# Editing an antibody Fv against a bacterial VOC domain-containing protein

The starting design is an antibody Fv whose VH and VL chains sit across a loop-rich face of a bacterial VOC domain-containing protein.

Target sequence: MPSFSHLELNVTDLDRSIDFYLSALSPLGFVLADSERGQYARLTNGRDAVLILCPVAEAYRDRPYHRKAVGLSHLAFGVESHERVDEMIAHLAQLGIPLLGEGKISSDYRRGYCTIAFEDPDRIMIEIVHHDPHYFAVLL

Starting design: VH: QVQLVQSGAEVKKPGASVKVSCKASGYTFTDFDIVWVRQAPGQGLEWMGDLDPDRGLIFYSENFKGRVTMTRDTSTSTVYMELSSLRSEDTAVYYCARENPKGRKLDHWGQGTLVTVSS VL: DIQMTQSPSSLSASVGDRVTITCQASQDINKGLSWYQQKPGKAPKLLIYYTDKLEDGVPSRFSGSGSGQDYTLTISSLQPEDFATYYCLQSTQHPSTFGQGTKLEIK

Predicted complex (target, then binder):
Amino acid sequence: MPSFSHLELNVTDLDRSIDFYLSALSPLGFVLADSERGQYARLTNGRDAVLILCPVAEAYRDRPYHRKAVGLSHLAFGVESHERVDEMIAHLAQLGIPLLGEGKISSDYRRGYCTIAFEDPDRIMIEIVHHDPHYFAVLL
Amino acid sequence: QVQLVQSGAEVKKPGASVKVSCKASGYTFTDFDIVWVRQAPGQGLEWMGDLDPDRGLIFYSENFKGRVTMTRDTSTSTVYMELSSLRSEDTAVYYCARENPKGRKLDHWGQGTLVTVSS
Amino acid sequence: DIQMTQSPSSLSASVGDRVTITCQASQDINKGLSWYQQKPGKAPKLLIYYTDKLEDGVPSRFSGSGSGQDYTLTISSLQPEDFATYYCLQSTQHPSTFGQGTKLEIK
């Protein structure tokens, strides 16, 4: 069955972004799989997700990211329960990473959907989201 | 032409709340974030927070968290900033500004709203 | 939070002088800095964005430069209408933060 393979992000400071994603996403099981200094880092949860970080090319450093521009709006990581979202809230707080908005947002409690959002060092929006197991079937 | 028109001056007593409005015109309201900035008499500019009017995403400066609430009404292209538990130190001119995604520049500003807090 | 420190806090100069105002960030802000001019009783006016890009309608005597933690606004030939207070703003990370301002007085 075909599936989403990986995501590659261009970042302004590779080492800073490696440290950020490894610390912020560690409760989701992300670890450094491999890297080459100054060229890339590959992070994985060892199961079904690969995130690749690359430094932005020097010629493009004056084109900062913005979530409302053509390109990536945001990136979302699914978790298996509301309790896991709560654990991420506490984890991000311990790291000093502030949340966007009023914190945890639930769109419809009966469907079990809840989410939080924060930003990486380039202001790329990251969501941690839970929805009940039949969420995708409801969308169809 | 882009315009941000703010509500008029307010005089409040300590402990009260104030709600300042900022009506946008001349552009697609939901395409640009709105930033709130204040300036106490004789002082510099202080960033208070921003709001994405499309998604309702908000970030508050820690200095105001717990006392500030920012809202928007997309049907009237208006953002609101409400500051509660007012103190004399909150006497300031309050500005709204439009954030352009190019460089996150604050390219258009409201005229400012003077809020005076006195007993 | 990223702290922005402007230098000098105030200065006096004559018409025609070259004036330089600096901002130092507490950490690398990767050129995410803008400059604003404010005259008494008026809202701030944008001059420069993303370190060195001149806003439309701003005179070419204004220029910006810098990288990393250190940024500069330059007025190449001071004019009488340039009497104002100048602020830098970093927008690289939430929260955005202003420098404390530089008051420019013309002799």

Numbering runs sequentially along each chain; binder residues are marked VH or VL. VH meets target Arg67 and Lys68 with acidic side chains and lies along target Pro98 to Glu102. VL reaches target Thr12 and the Arg61 to Pro64 loop, and both chains contact target Arg123.

All structures here are computed rather than measured, so every effect on binding is a prediction. Each variant is built on, and compared with, the best design so far, called the incumbent.

## VH Phe32Leu + VH Phe59Ile

VH Phe32 grazes target Lys68, and VH Phe59 rests against target Pro98 and Leu100. What happens when both rings become aliphatic?

Prediction: The variant is far inferior by the score and is dropped. It cannot be placed reliably on the target. Losing a broad hydrophobic face at VH 59 may matter, but the edits cannot be separated.

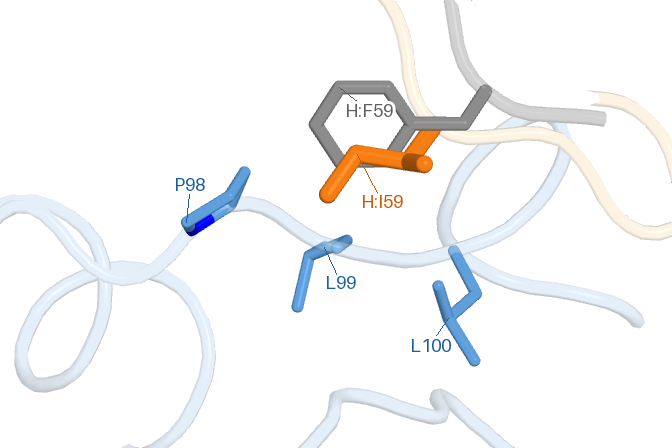
VH Phe59Ile by target Pro98, Leu99 and Leu100, with the old side chain gray, the new one orange and target residues blue. Here and below, any dashes link polar atoms that lie close in one sampled model; the text goes by what most predictions agree on, which may be fewer bonds.

## VL Asn30Ser + VL His94Ser

VL Asn30 touches target Thr12 and hydrogen-bonds to Arg61, while VL His94 bonds to target Glu119 and Arg123. How do serines compare?

Prediction: The pair is predicted to impair binding severely and is discarded. No dependable pose emerges, perhaps because serine is too short to reach these partners.

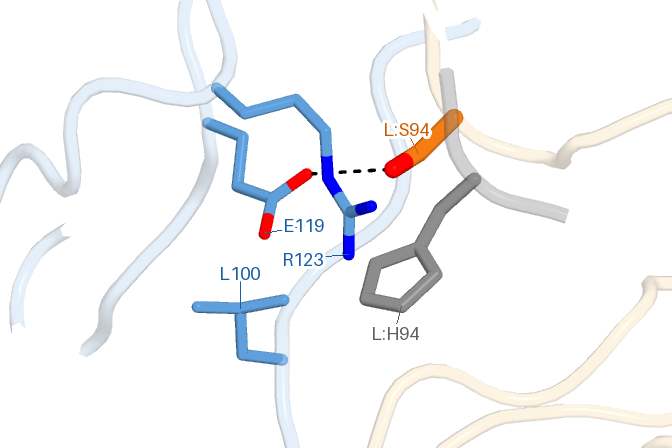
VL His94Ser by target Leu100, Glu119 and Arg123.

## VH Arg104Tyr + VL Asn30Tyr

VH Arg104 hydrogen-bonds to target His66 and lies against it and Arg123, near the positive charges of Arg67 and Arg123. VL Asn30 contacts target Thr12 and Arg61. What do tyrosines do here?

Prediction: This variant ranks higher and becomes the incumbent. VH Tyr104 keeps the packing and bonds to the target Tyr65 backbone. VL Tyr30 covers target Thr12, Asp13 and Arg16, bonding to Asp13. Less charge repulsion and broader packing could both contribute.

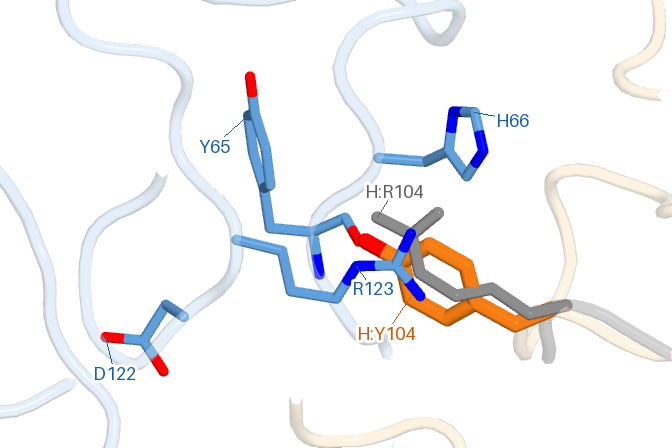
VH Arg104Tyr by target Tyr65, His66, Asp122 and Arg123.

## VH Phe59Pro + VH Lys105Ala

VH Phe59 leans on target Pro98, and VH Lys105 has no lasting contact. What follows from proline and alanine?

Prediction: The edits are predicted to be strongly deleterious, so the incumbent stays. The pose is uncertain. Proline removes the ring and constrains the backbone, which may disturb CDR-H2.

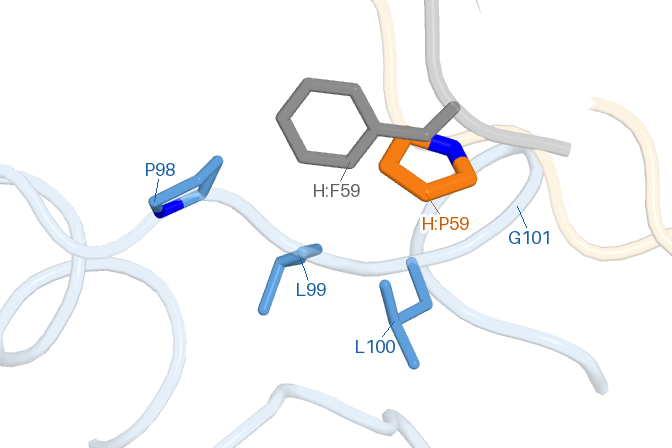
VH Phe59Pro by target Pro98, Leu99, Leu100 and Gly101.

## VH Asp33Met + VH Asp52Ser

Both VH aspartates form salt bridges with target Arg67 and Lys68. How does the design fare with neutral replacements?

Prediction: It ranks far lower and is set aside. No reliable complex is obtained, plausibly because this basic patch loses its countercharges.

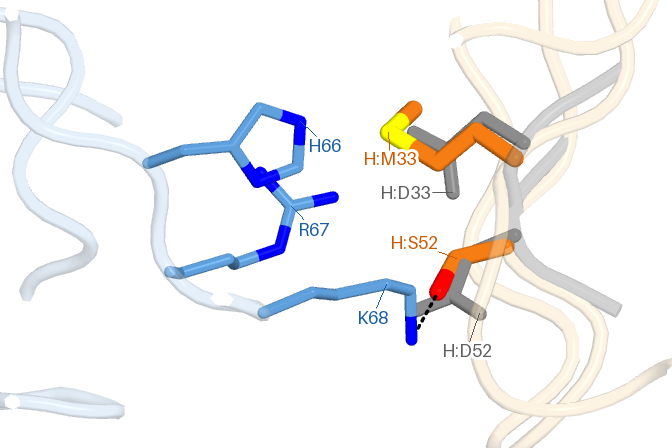
VH Asp33Met + VH Asp52Ser by target His66, Arg67 and Lys68.

## VH Arg55Ser + VL Tyr50Met + VL Thr92Ser

VH Arg55 hydrogen-bonds to target His74. VL Tyr50 lies over target Arg61, Asp62 and Pro64, bonding to the Arg61 backbone, and VL Thr92 skims target Arg16, Pro121 and Arg123. What does trimming all three do?

Prediction: The set is predicted to improve binding and is carried forward. VH Ser55 loses contact, VL Met50 keeps target Asp62 and Pro64, and VL Ser92 remains peripheral. VH Leu57 gains target Leu100. Smaller residues may let the Fv settle differently, though the contacts offer no clear explanation.

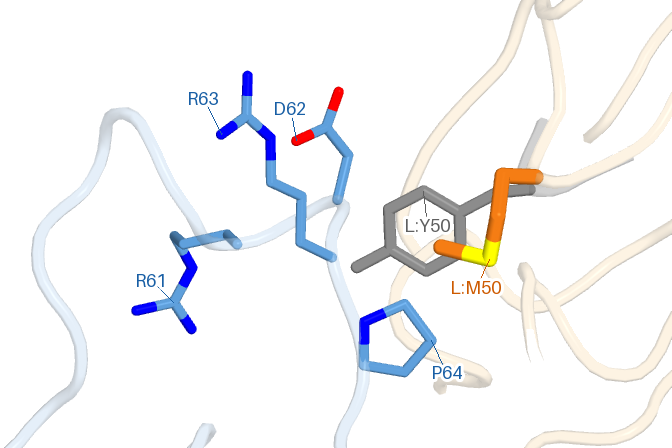
VL Tyr50Met by target Arg61, Asp62, Arg63 and Pro64.

## VH Lys105Ala + VL Gly32Ile

Neither VH Lys105 nor VL Gly32 touches the target consistently. What is the effect of alanine and isoleucine?

Prediction: Superior by the score, this variant takes over as incumbent. VL Ile32 brushes target Pro64, VH Ala105 stays clear, and VL His94 loses its packing against target Glu119 and Arg123. These contacts do not explain the gain. Alanine's presence here does suggest that proline caused the earlier VH Phe59Pro + VH Lys105Ala loss.

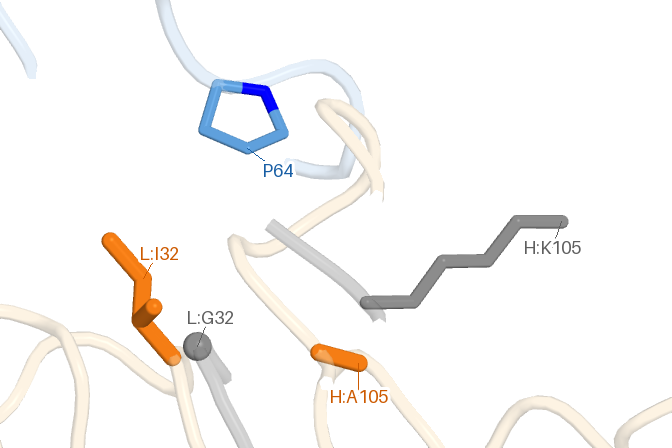
VL Gly32Ile + VH Lys105Ala, with target Pro64.

## VH Thr30Ala + VL Tyr30Lys

VH Thr30 bonds through its backbone to target Lys68, and VL Tyr30 covers target Thr12, Asp13 and Arg16. How do alanine and lysine compare?

Prediction: The variant ranks lower and is not kept. VH Ala30 retains the backbone bond. VL Lys30 gains a salt bridge to target Asp122 and a bond to the Pro121 backbone, but gives up Asp13 and puts positive charge near Arg16, probably a poor trade.

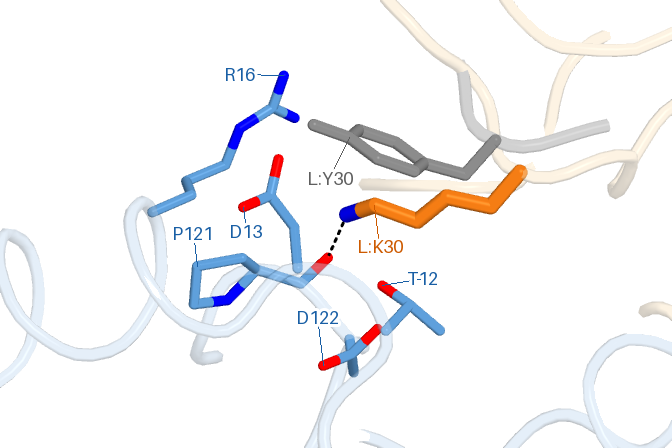
VL Tyr30Lys by target Thr12, Asp13, Arg16, Pro121 and Asp122.

## VH Ile58His + VH Pro101Thr

VH Ile58 lies against target Gly101 and Glu102, pairing backbones with Gly101. VH Pro101 touches target His66. What do polar residues bring?

Prediction: The pair is predicted to be beneficial and joins the incumbent. Both positions keep their contacts, and VH His58 adds a hydrogen bond to target Glu102. That bond is a plausible reason, although VH Thr101 may also contribute.

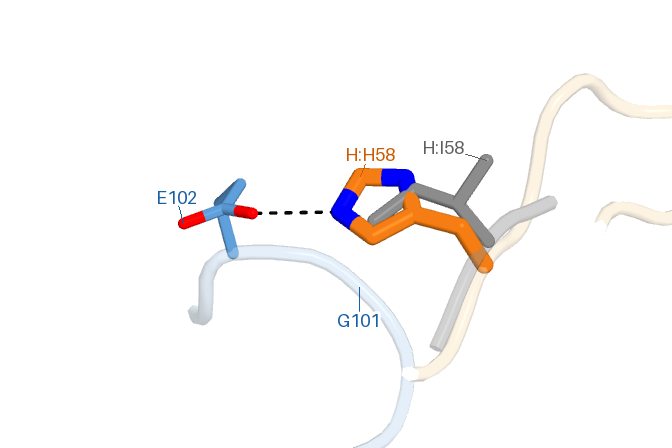
VH Ile58His by target Gly101 and Glu102.

## VH Thr30Arg + VH Tyr104Lys + VL Ser96Gly

VH Thr30 bonds to target Lys68, VH Tyr104 contacts target Tyr65, His66 and Arg123, and VL Ser96 grazes Arg123. What comes of two basic residues and a glycine?

Prediction: Binding is predicted to be greatly impaired, and the incumbent stands. VH Arg30 and VH Lys104 keep their hydrogen bonds, but the lysine loses target His66 and VL Gly96 makes no contact. Added positive charge probably suits this basic surface poorly.

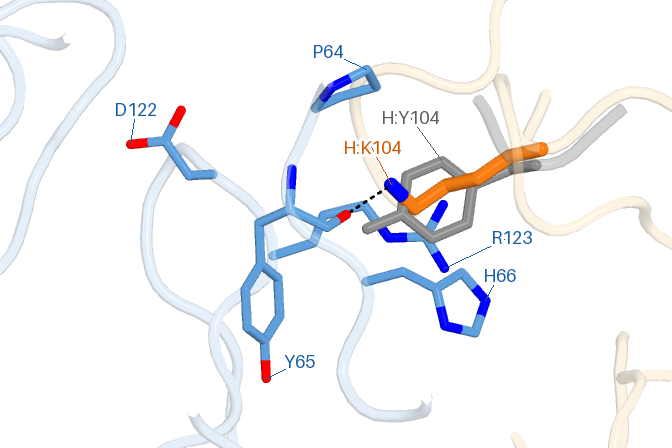
VH Tyr104Lys by target Pro64, Tyr65, His66, Asp122 and Arg123.

## VL Met50Lys + VL Ser91Trp

VL Met50 rests on target Asp62 and Pro64, while the VL Ser91 backbone bonds to target Arg123. How do lysine and tryptophan fit?

Prediction: This variant is inferior by the score and is dropped. VL Lys50 only skims the target loop, without bridging to Asp62. VL Trp91 keeps the bond and adds packing against target Arg123, but VL His94 loses its bond there. Either loss could be responsible.

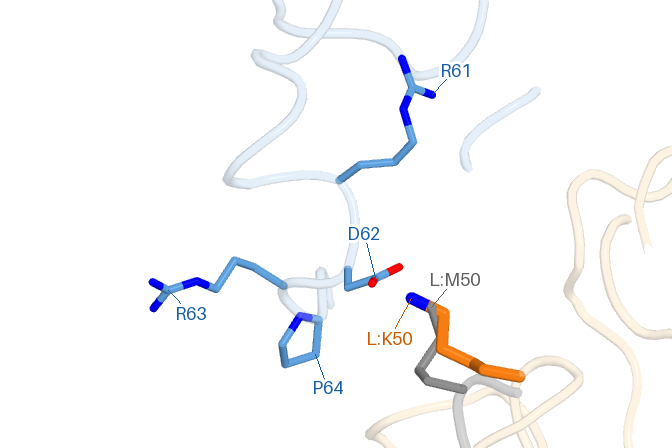
VL Met50Lys by target Arg61, Asp62, Arg63 and Pro64.

## VH Asp52Glu + VH Tyr104Ser

VH Asp52 bridges target Arg67 and Lys68, and VH Tyr104 spans target His66 and Arg123. What happens with a longer acid and a small hydroxyl side chain?

Prediction: The variant ranks far below the incumbent, which stays. VH Glu52 keeps the salt bridges, but VH Ser104 hardly reaches target Arg123. VH Thr30 loses its bond to target Lys68, and VH Thr101 leaves target His66. The missing ring is a likely contributor.

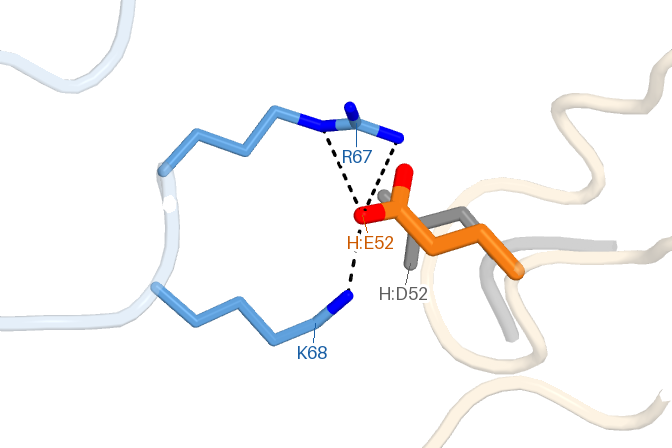
VH Asp52Glu by target Arg67 and Lys68.

## VH Leu57His + VL Ser96Pro

VH Leu57 nestles against target Leu100 and Met125, and VL Ser96 lightly touches target Arg123. What do histidine and proline change?

Prediction: They are predicted to be deleterious together and are not retained. VH His57 keeps both contacts but may suit these nonpolar partners less well. VL Pro96 loses contact and could distort CDR-L3, where VL His94 no longer bonds to target Arg123.

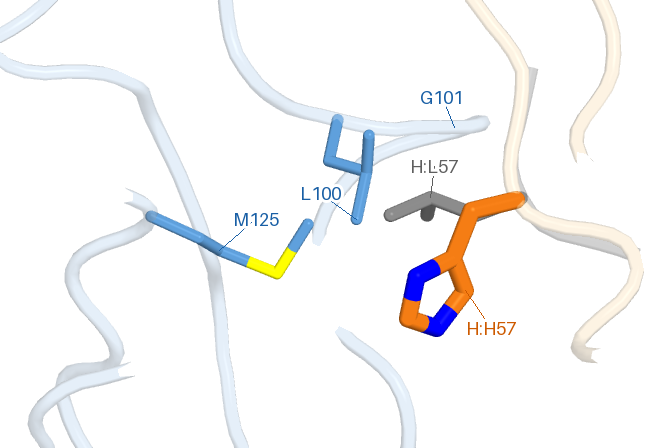
VH Leu57His by target Leu100, Gly101 and Met125.

## VH Asp52Glu + VH Asp54Tyr + VL Lys53Leu

VH Asp52 bridges target Arg67 and Lys68, VH Asp54 brushes Lys68, and VL Lys53 forms a salt bridge with target Asp62. How does this combination fare?

Prediction: It ranks lower, leaving the incumbent in place. VH Tyr54 and VL Leu53 both lose touch with the target, so the missing Asp62 bridge may matter. VH Glu52 keeps its bridges, but VH Thr30 again loses its bond, hinting that the longer acid shifts the fit.

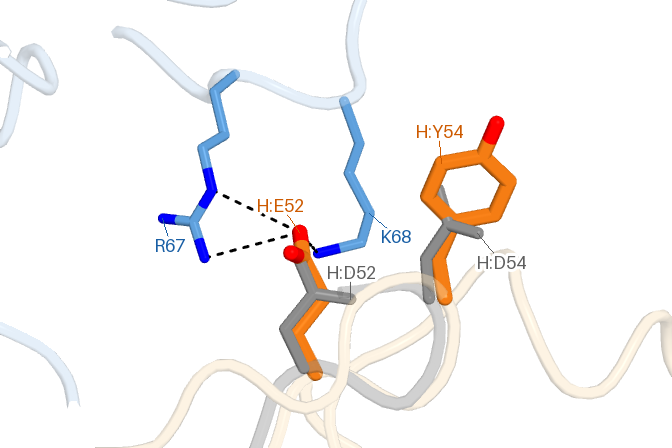
VH Asp52Glu + VH Asp54Tyr by target Arg67 and Lys68.

## VH Tyr104Ala + VL Ser96Thr

VH Tyr104 contacts target Tyr65, His66 and Arg123, and VL Ser96 skims Arg123. What results from alanine and threonine?

Prediction: The variant is far inferior by the score and is discarded. Both new residues merely graze target Arg123. VH Glu99 gains a hydrogen bond to target His66, apparently too little to replace the tyrosine.

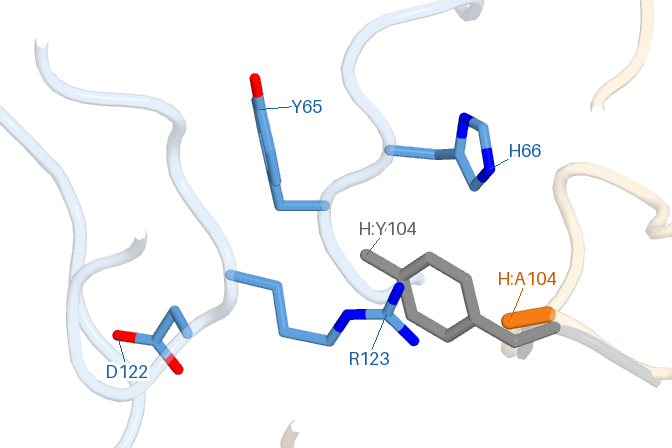
VH Tyr104Ala by target Tyr65, His66, Asp122 and Arg123.

## VH Tyr104Leu + VL Ser91Thr

VH Tyr104 lies against target His66 and Arg123 and bonds to the Tyr65 backbone; VL Ser91 bonds to target Arg123. How do branched side chains compare?

Prediction: A large impairment of binding is predicted, and the incumbent remains. VL Thr91 preserves its backbone bond, but VH Leu104 loses the Tyr65 bond and only brushes the other two residues. Hydrophobic bulk alone seems insufficient.

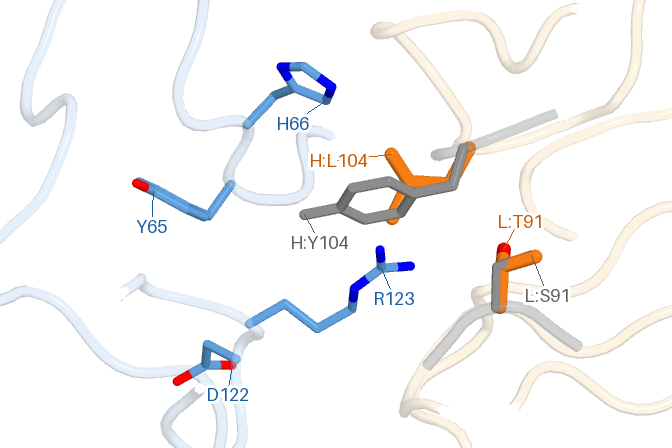
VH Tyr104Leu + VL Ser91Thr by target Tyr65, His66, Asp122 and Arg123.

## VH Thr30Trp + VL Ser92Glu

The VH Thr30 backbone bonds to target Lys68, and VL Ser92 grazes target Pro121 and Arg123. What do tryptophan and glutamate do?

Prediction: The variant ranks lower and is not adopted. VH Trp30 keeps the bond, and VL Glu92 gains a salt bridge to target Arg16. The contacts leave the decline unexplained.

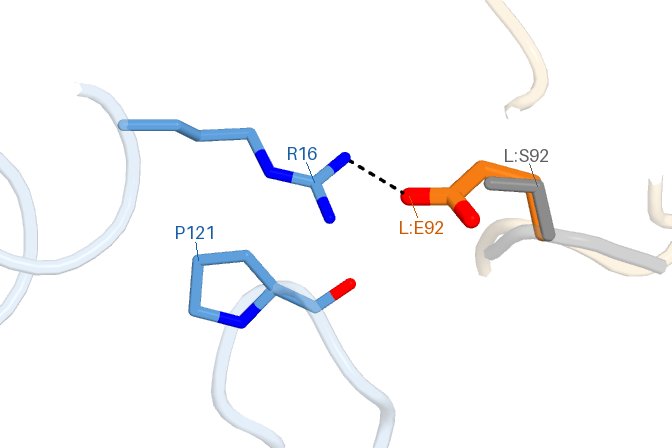
VL Ser92Glu by target Arg16 and Pro121.

## The final design

The best design is the incumbent established by VH Ile58His + VH Pro101Thr. It also carries VH Arg55Ser + Arg104Tyr + Lys105Ala and VL Asn30Tyr + Gly32Ile + Tyr50Met + Thr92Ser. It ranks far above the start, with a confidently modeled interface.

Final design: VH: QVQLVQSGAEVKKPGASVKVSCKASGYTFTDFDIVWVRQAPGQGLEWMGDLDPDSGLHFYSENFKGRVTMTRDTSTSTVYMELSSLRSEDTAVYYCARENTKGYALDHWGQGTLVTVSS VL: DIQMTQSPSSLSASVGDRVTITCQASQDIYKILSWYQQKPGKAPKLLIYMTDKLEDGVPSRFSGSGSGQDYTLTISSLQPEDFATYYCLQSSQHPSTFGQGTKLEIK

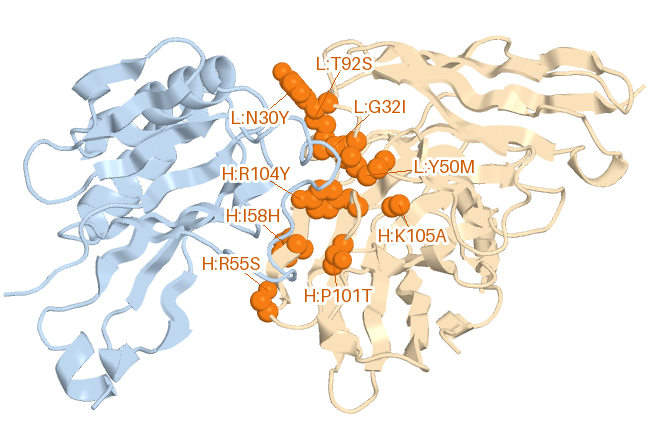
The whole final complex, with the target pale blue, the binder pale orange and side chains that differ from the start as orange spheres.

## What this target wants from a binder

Because edits always came in groups, individual preferences are inferences. The predictions most consistently favor tyrosine at VH 104, where a flat, uncharged ring spans target His66 and Arg123 and the residue bonds to the Tyr65 backbone. Every variant with lysine, serine, alanine or leucine there ranks far lower.

They also favor aspartates at VH 33 and 52 facing target Arg67 and Lys68. Leucine at VH 57 and phenylalanine at VH 59 suit the nonpolar target patch of Pro98, Leu100 and Met125, while histidine at VH 58 offers a hydrogen bond to target Glu102.

On VL, the predictions favor Tyr30 over target Thr12, Asp13 and Arg16, Met50 and Lys53 by target Asp62, and His94 bonding to target Glu119 and Arg123. Backbone bonds from VH 30, VH 58 and VL 91 complete the interface.

The changes to avoid are added positive charge near the target's basic residues, loss of the aromatic rings or paired aspartates, and proline at VH 59. A new salt bridge does not by itself guarantee better predicted binding.